A lone tyrosine sat in a loop of the site on the target, UPF0102 protein DRH79_02240 from a Cloacimonadota bacterium. The site also included a helix face, strand residues and a loop at the end of the chain.

Target sequence: MNLEHNKRLGQSGEDSAVDFLLSNGYKIITRNYHSAYGEIDIIALKDDTIVFIEVKTRSSNTEAALNSVSVSKQTKLTKTASIFLSQHTSYEQLATRFDVISIIHKSNRQQLNHLKDAF

Starting minibinder, 90 residues: QDLYDLDPENLERVAQSIAEEVSEAEPRKKLPYFFRFQRFFRALTDDRVRKEFERRLRRAFKERGLSEEDLEDFIELIRIVAEVVREQQQ

Structure prediction before any mutation:
């Protein structure tokens, strides 16, 4: 029915990403983490890897379905992640990863794509 | 790596290790390797030691033909970590 997951009709994209992550064994550390340089939508943990996640919501598969995060946005996310790790030293020894979750709204359904290690 | 090992030999070894990992990384994935050294960067709170490390890192990048833009991004991240540590000590 959907390509990857059981999703409730009408959920926000970020809520759907959280539900997906929880169902796939991730622990949610925090959401909407802000710094002077930018923000990170979701910070999660799985298999001794801390994962910084950007959630993108789209209305069609052709609309930036190949959404790469721009170099400028990558830099902002990296700076924000560095601040997070410096403030939460218990995570500093963990592997790190940046992921993108794309949510595509089609009528009354959502399609979720999880691009691991996006950059 | 030991956070107390800030002698010149260890500064050089870490600088060379970072530059080597950057030289081997896929172009779009160079910055995530920064986080493997986060504990070491937190130890670079002394300005003299940090500036010495930055000089060694710059040399290691130049030896491998790595871009100046990538080097400046790493240096900026090192300085951000130093500032966070200073703020936590206030």
């Amino acid at each position: 029915m959907n390509l990857e997951h059981n999703k409730r009709l009408g959920q926000s994209g970020e809520d759907s990403a959280v539900d997906f992550l929880l169902s796939n064994g991730y622990k949610i550390i925090t959401r909407n983490y802000h710094s002077a340089y930018g923000e990170i939508d979701i910070i999660a943990l799985k298999d001794d890897t801390i994962v910084f996640i950007e959630v993108k919501t789209r209305s069609s598969n052709t609309e930036a379905a190949l959404n790469s995060v721009s170099v400028s946005k990558q830099t902002k996310l990296t700076k924000t992640a560095s601040i997070f790790l410096s403030q939460h030293t218990s995570y500093e020894q963990l592997a790190t990863r940046f992921d993108v979750i794309s949510i595509i709204h089609k009528s009354n359904r959502q399609q979720l794509n999880h691009l691991k290690d996006a950059f | 790596q030991d956070l107390y090992d800030l002698d010149p030999e260890n500064l050089e070894r870490v600088a060379q290790s970072i530059a080597e990992e950057v030289s081997e990384a896929e172009p779009r994935k160079k910055l995530p390797y920064f986080f493997r050294f986060q504990r070491f960067f937190r130890a670079l709170t002394d300005d003299r030691v940090r500036k010495e490390f930055e000089r060694r890192l710059r040399r290691a990048f130049k030896e491998r033909g790595l871009s100046e833009e990538d080097l400046e991004d790493f240096i900026e991240l090192i300085r951000i970590v130093a500032e966070v540590v200073r703020e936590q000590q206030q």

Every verdict on binding was a prediction scored from a modeled structure, and nothing was measured. Each step mutated the working design, meaning the best binder up to that point.

## Step 1: L31V, P32A, F34I, R39K

L31V, P32A, F34I and R39K, all in binder helix 2, were together inferior to the start by the score. Leu31 had rested on target Thr78 and Arg39 on target Gln93, while Pro32 and Phe34 only grazed the surface. The variant could not be placed reliably, so the cause stayed unclear.

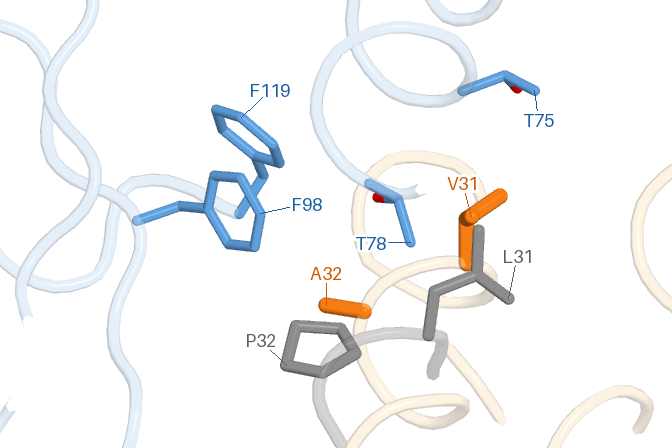
L31V and P32A near target Thr75, Thr78, Phe98 and Phe119, with old side chains gray, new ones orange and target residues blue. Dashes in these pictures mark polar contacts in a single prediction; a bond that most other predictions lack is treated as absent in the text.

## Step 2: P32S, T45V

P32S with T45V was expected to enhance affinity, and both were kept. Ser32 only brushed target Thr96, and loop position 45 had no stable contact either way. Binder Arg39 gained a salt bridge to target Glu92. Removing a proline may have eased helix 2, though neither mutation was tested alone.

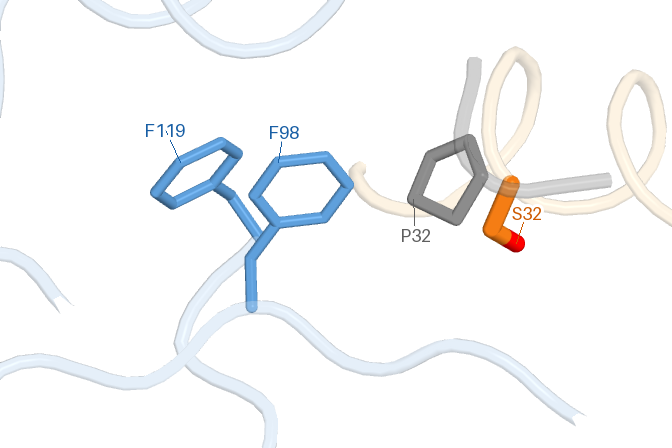
P32S beside target Phe98 and Phe119.

## Step 3: F40K

F40K was superior by the score and entered the working design. Neither side chain at this helix 2 position held on to the target. Nearby, binder Gln38 gained packing and a hydrogen bond with target Ser82, while the Arg39 salt bridge disappeared. Any benefit was presumably indirect.

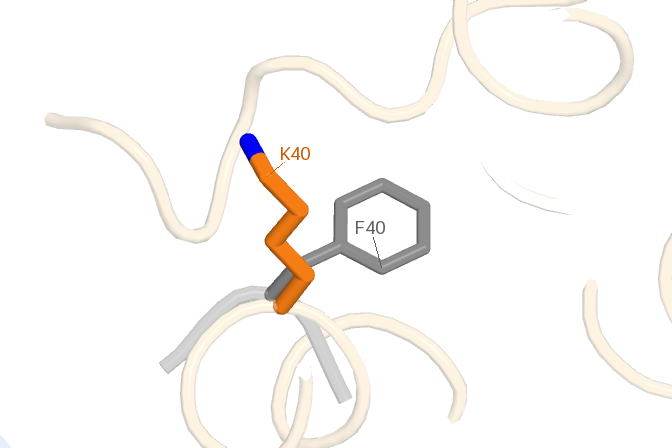
F40K, with no target residue close enough to draw.

## Step 4: L31Q, V49P, E83R

The score rated L31Q, V49P and E83R superior, and all were carried forward. Position 31 moved from target Thr78 to Gln74, a plausible partner for a polar amide. Arg83 in helix 4 just reached target Tyr37, and Pro49 in helix 3 made no lasting contact. Binder Asp73 also gained a hydrogen bond to target Thr75, leaving several possible contributors.

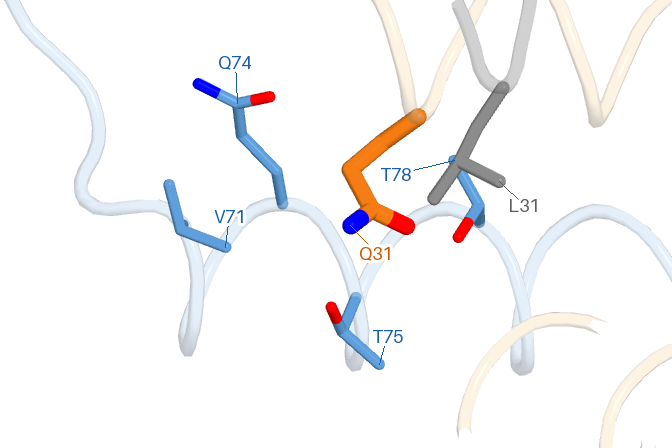
L31Q among target Val71, Gln74, Thr75 and Thr78.

## Step 5: S32A, R42Q, L77F, I80V

S32A, R42Q, L77F and I80V were expected to reduce affinity sharply. Ser32 had lain against target Phe119, Arg42 had paired with target Glu92, and Leu77 and Ile80 had both met target Lys79. No dependable pose emerged, so the lost charge and reshaped packing were only possible explanations.

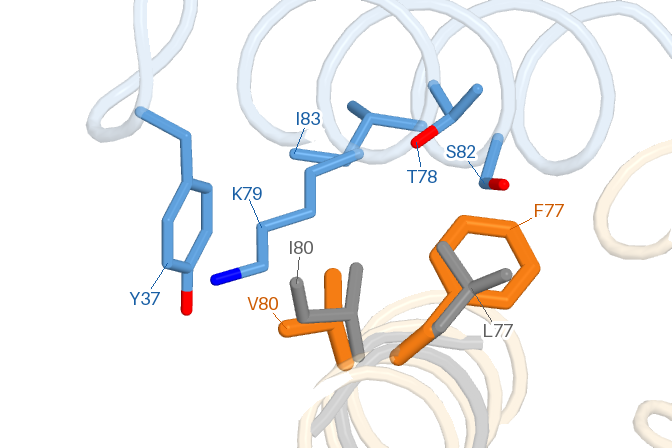
L77F and I80V laid onto the earlier pose, near target Tyr37, Lys79 and Ile83.

## Step 6: R83I

R83I alone was far inferior by the score. Isoleucine gave up arginine's faint contact with target Tyr37, and binder Arg28 and Ser32 lost contacts with target Ala118 and Phe119, respectively. A long polar side chain may suit this position, but so light a contact hardly explained the size of the drop.

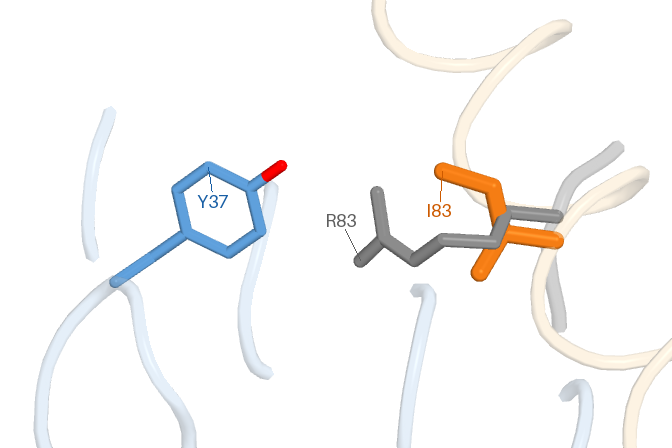
R83I beside target Tyr37.

## Step 7: Q1R, E76Q, Q88M

Q1R, E76Q and Q88M scored about level with the working design and were not adopted. Gln76 still lay against target Lys79, with a hydrogen bond replacing the salt bridge, which suggested that a neutral partner could serve. Met88 settled on target Gln87, and position 1 stayed free.

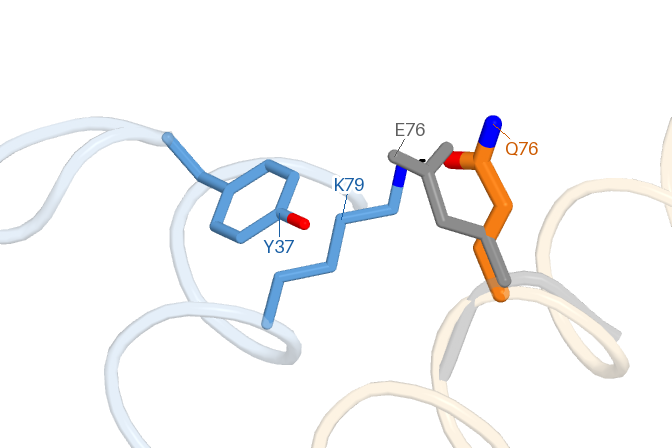
E76Q near target Tyr37 and Lys79.

## Step 8: F35M, Q38R, V84F

A large reduction in affinity was expected from F35M, Q38R and V84F. Met35 kept part of phenylalanine's footprint but lost target Phe52, Leu85 and Thr96. Arg38 added a salt bridge to target Glu92, and Phe84 spread onto target Ile83 and Gln87. Those additions may have been outweighed by losing the broad ring at 35.

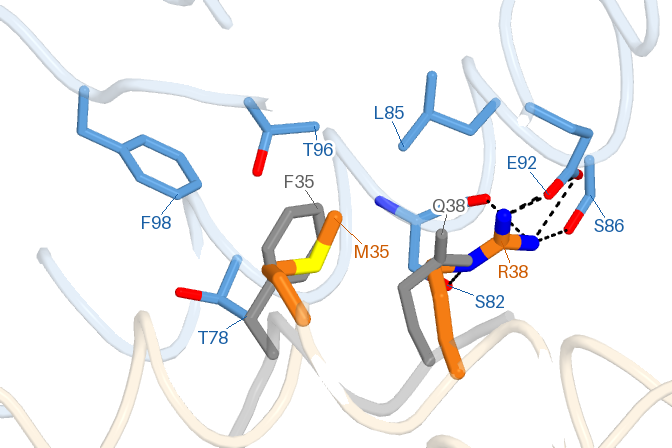
F35M and Q38R with target Thr78, Ser82, Leu85, Glu92 and Phe98.

## Step 9: R28N, R39L, D73N

R28N, R39L and D73N proved superior by the score and joined the working design. Asn28 preserved the hydrogen bond to the backbone of target Ala118, so that bond did not require arginine. Leu39 leaned on target Glu92, which Arg39 had only skimmed, while Asn73 lost the hydrogen bond to target Thr75. Binder Gln38 regained its bonds to target Ser82.

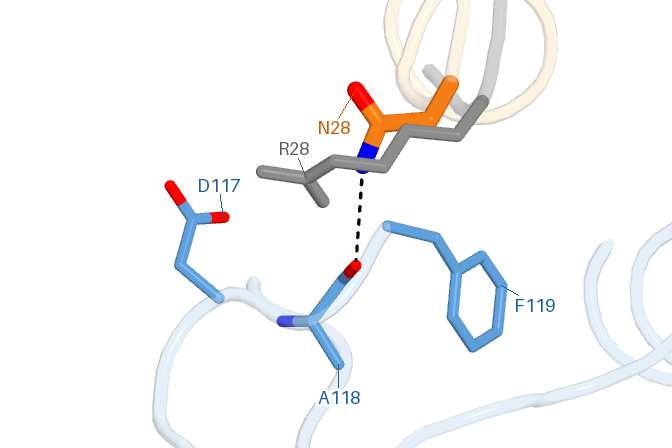
R28N by target Asp117, Ala118 and Phe119.

## Step 10: E76D

E76D left predicted affinity essentially unchanged, and Glu76 stayed. The shorter aspartate still touched target Lys79 and formed a salt bridge with it. Lysine's flexibility probably accommodated either length of acid.

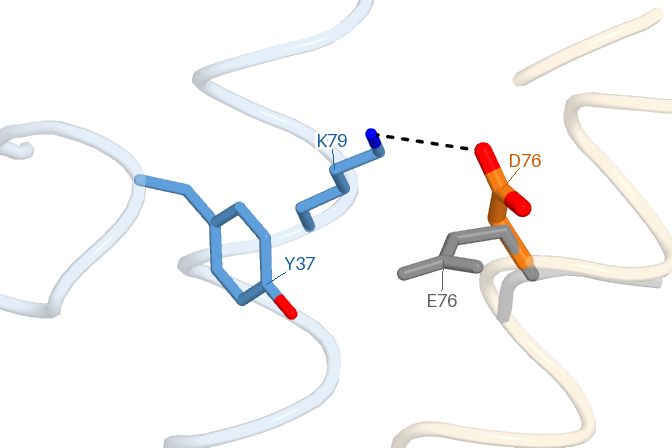
E76D near target Tyr37 and Lys79.

## Step 11: S23A, Q38A, F41L, V84T

S23A, Q38A, F41L and V84T were expected to enhance affinity and were retained. Yet Ala38 surrendered hydrogen bonds to target Ser82 and Ser86, and Thr84 kept target Ser86 but lost Gln87. Positions 23 and 41 had no regular partners. The gain may have come from helix 2 seating differently, since binder Asn28 now bonded to target Gln74 and Gln31 lay against target Val71 and Gln74.

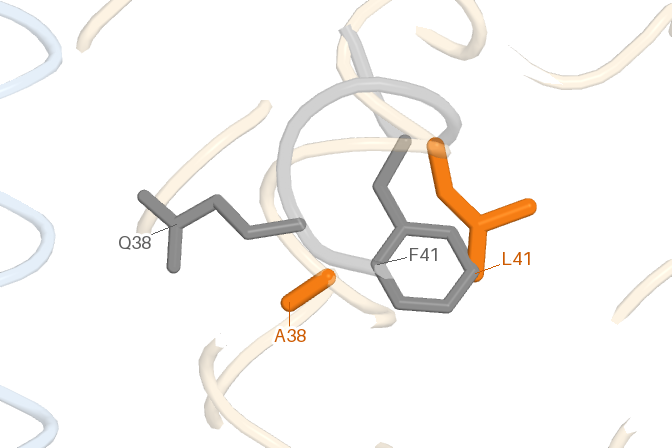
Q38A and F41L, with the old binder laid onto the new pose and no target residue near enough to draw.

## Step 12: D2E, F35G, R42I, R83Q

By the score, D2E, F35G, R42I and R83Q made a greatly inferior design. Gly35 left the hydrophobic patch around target Phe52, Leu85 and Phe98 without its ring. Ile42 lost the salt bridge to target Glu92, Gln83 the hydrogen bond to target Tyr37, and Glu2 a faint touch on target Gln93. Several of these losses could have contributed.

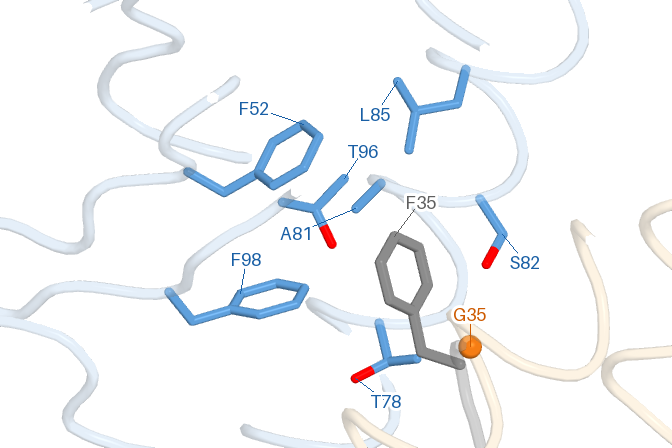
F35G facing target Phe52, Thr78, Ala81, Leu85 and Phe98.

## Step 13: F35E, E76Q

F35E with E76Q was expected to reduce affinity severely. The model found no trustworthy placement. Because E76Q had been tolerated in step 7, suspicion fell on Glu35, which would put a charge where phenylalanine had covered a largely nonpolar patch.

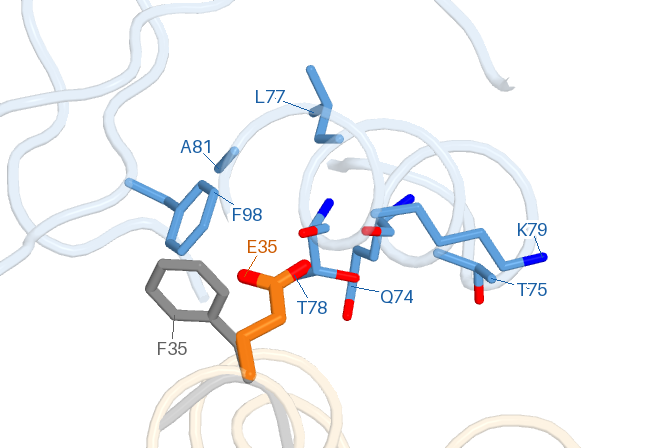
F35E laid onto the earlier pose, near target Thr78, Ala81 and Phe98.

## Step 14: L39M, E76Y, L77M

L39M, E76Y and L77M came out far inferior by the score. Tyr76 bonded to target Thr75 instead of Lys79, and Met77 also left that lysine, keeping target Thr78. Met39 reached target Ser82 as well as Leu85. The binder shifted and lost hydrogen bonds to target Gln74, Asp117 and Ala118, perhaps costing more than the new contacts supplied.

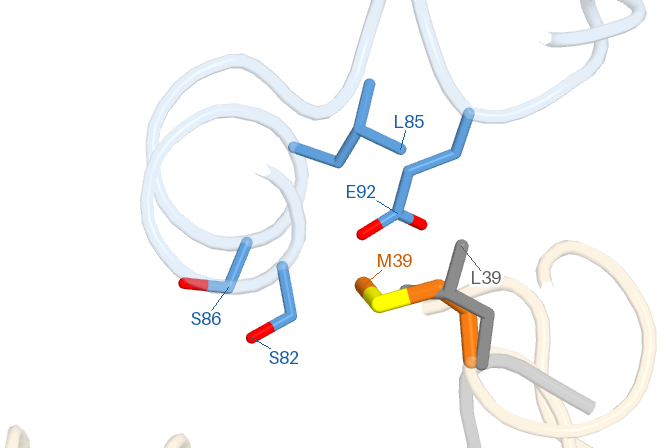
L39M with target Ser82, Leu85, Ser86 and Glu92.

## Step 15: Q1L, K30R, L39P

Reduced affinity was expected for Q1L, K30R and L39P. Positions 1 and 30 engaged nothing consistently. Pro39 lost leucine's contact with target Leu85, and binder Arg42 lost its salt bridge. Proline lacks a backbone amide hydrogen and may have distorted the end of helix 2.

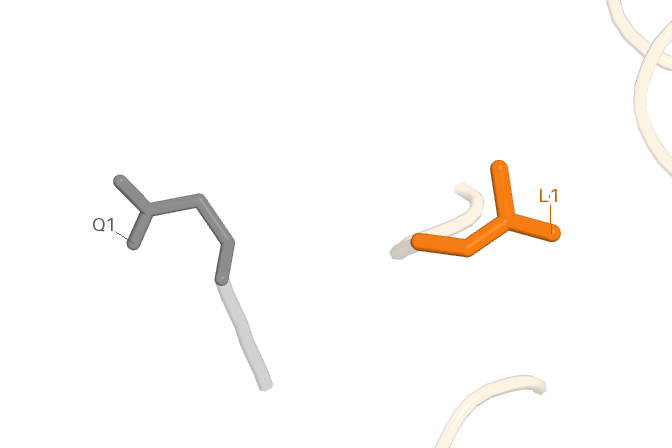
Q1L, with the old binder laid onto the new pose and no target residue within drawing range.

## Step 16: R42Y, I80F, V81I

The score placed R42Y, I80F and V81I far below the working design. Tyr42 could not replace the salt bridge and scarcely met target Glu92. Phe80 kept the same target partners, Tyr37, Lys79 and Ile83, and Ile81 pressed on target Ser82. Either the missing charge or extra bulk on helix 4 could have been responsible.

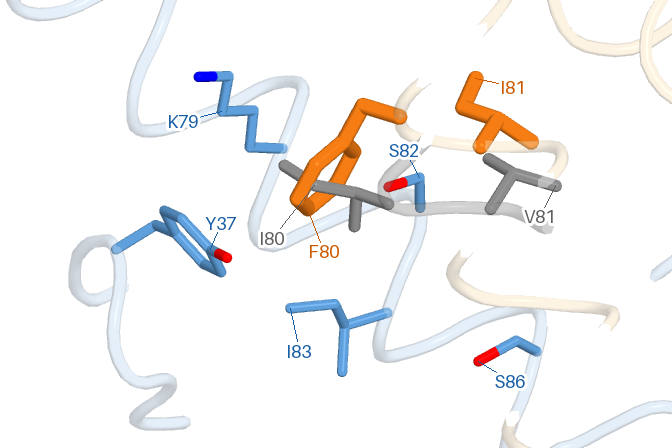
I80F and V81I against target Tyr37, Lys79, Ser82, Ile83 and Ser86.

## Step 17: L39F, I80S

L39F and I80S were expected to reduce affinity greatly. Phe39 covered more of the target around Leu85, but small, polar Ser80 lost target Tyr37 and Ile83 and only grazed Lys79. As in step 14, the pose moved and hydrogen bonds from binder Asn28 and Lys29 broke, hinting that a longer side chain at 39 could displace the binder.

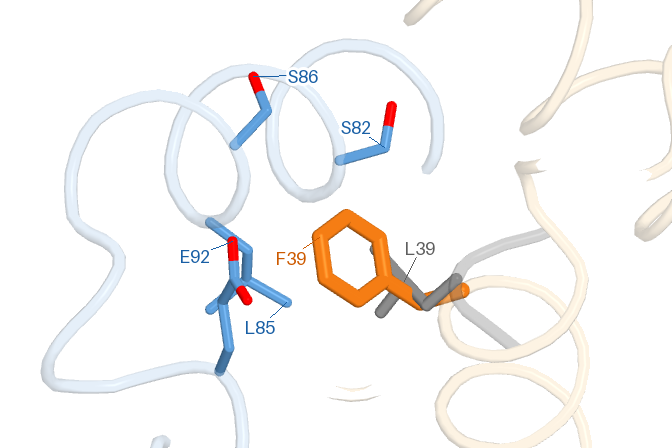
L39F with target Ser82, Leu85, Ser86 and Glu92.

## Step 18: L77W

On its own, L77W was far inferior by the score. Leu77 had fitted against target Thr78 and Lys79, whereas the variant had no credible pose. The indole was probably too large for the space between the helices.

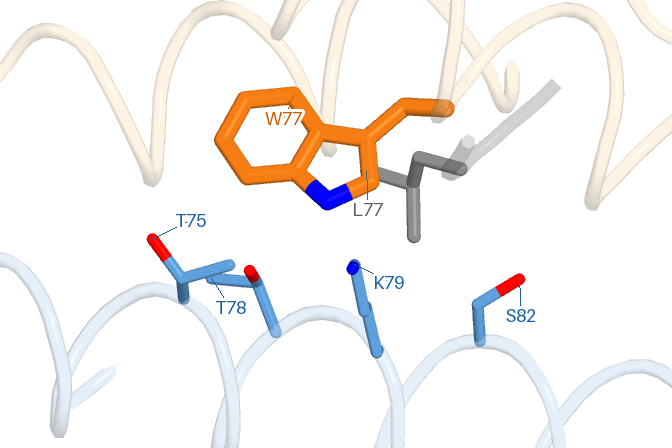
L77W laid onto the earlier pose, by target Thr75, Thr78, Lys79 and Ser82.

## Step 19: L77F, Q88E

L77F with Q88E was expected to reduce affinity. Phe77 kept target Thr78 and Lys79, and Glu88 kept target Gln87, but binder Asn28 lost its hydrogen bonds to target Gln74 and Ala118. Bulk at 77 may have disturbed the fit elsewhere, although Q88E could not be excluded.

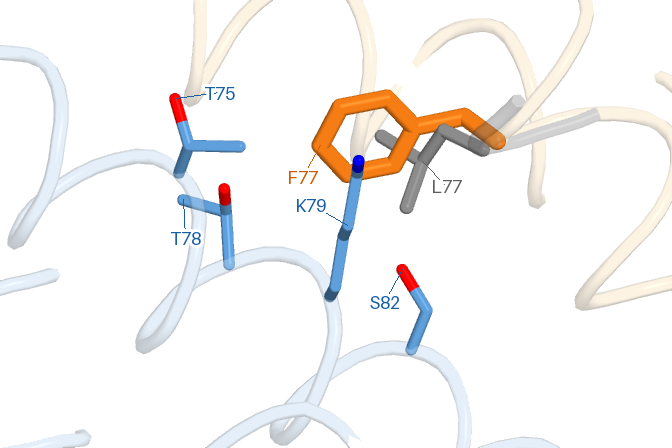
L77F by target Thr75, Thr78, Lys79 and Ser82.

## The resulting design

The design from step 11 was best overall and far superior to the start by the score, with a confidently predicted interface. It carried the mutations of steps 2, 3, 4, 9 and 11.

Final sequence: QDLYDLDPENLERVAQSIAEEVAEAEPNKKQSYFFRFALKLRALVDDRPRKEFERRLRRAFKERGLSEEDLENFIELIRIVARTVREQQQ

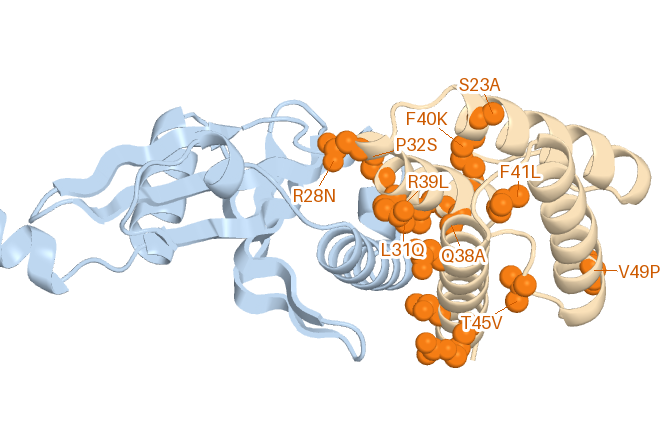
The final complex, with the target pale blue, the binder pale orange and side chains that differ from the start as orange spheres.

## What the target wanted

On binder helix 2, the predictions favored phenylalanine at 35, spanning the target helix and strand residues Phe52, Thr96 and Phe98, with leucine at 39 against target Leu85. Polar residues surrounded this core: Asn28 and Gln31 met target Gln74, Lys29 paired with target Asp117, Ser32 lay on target Phe98 and Phe119, and Arg36 bonded to target Thr96. In the following loop, arginine at 42 complemented target Glu92.

On helix 4, they favored aliphatic Leu77 and Ile80 against target Lys79, an acid or amide at 76 for the same lysine, and arginine at 83 for target Tyr37. They disfavored tryptophan at 77 and isoleucine at 83, each tested alone. With less certainty, because the mutations came in groups, they argued against replacing Phe35, removing the charge at 42, resizing Leu77 or Ile80, and putting proline or a longer hydrophobic side chain at 39.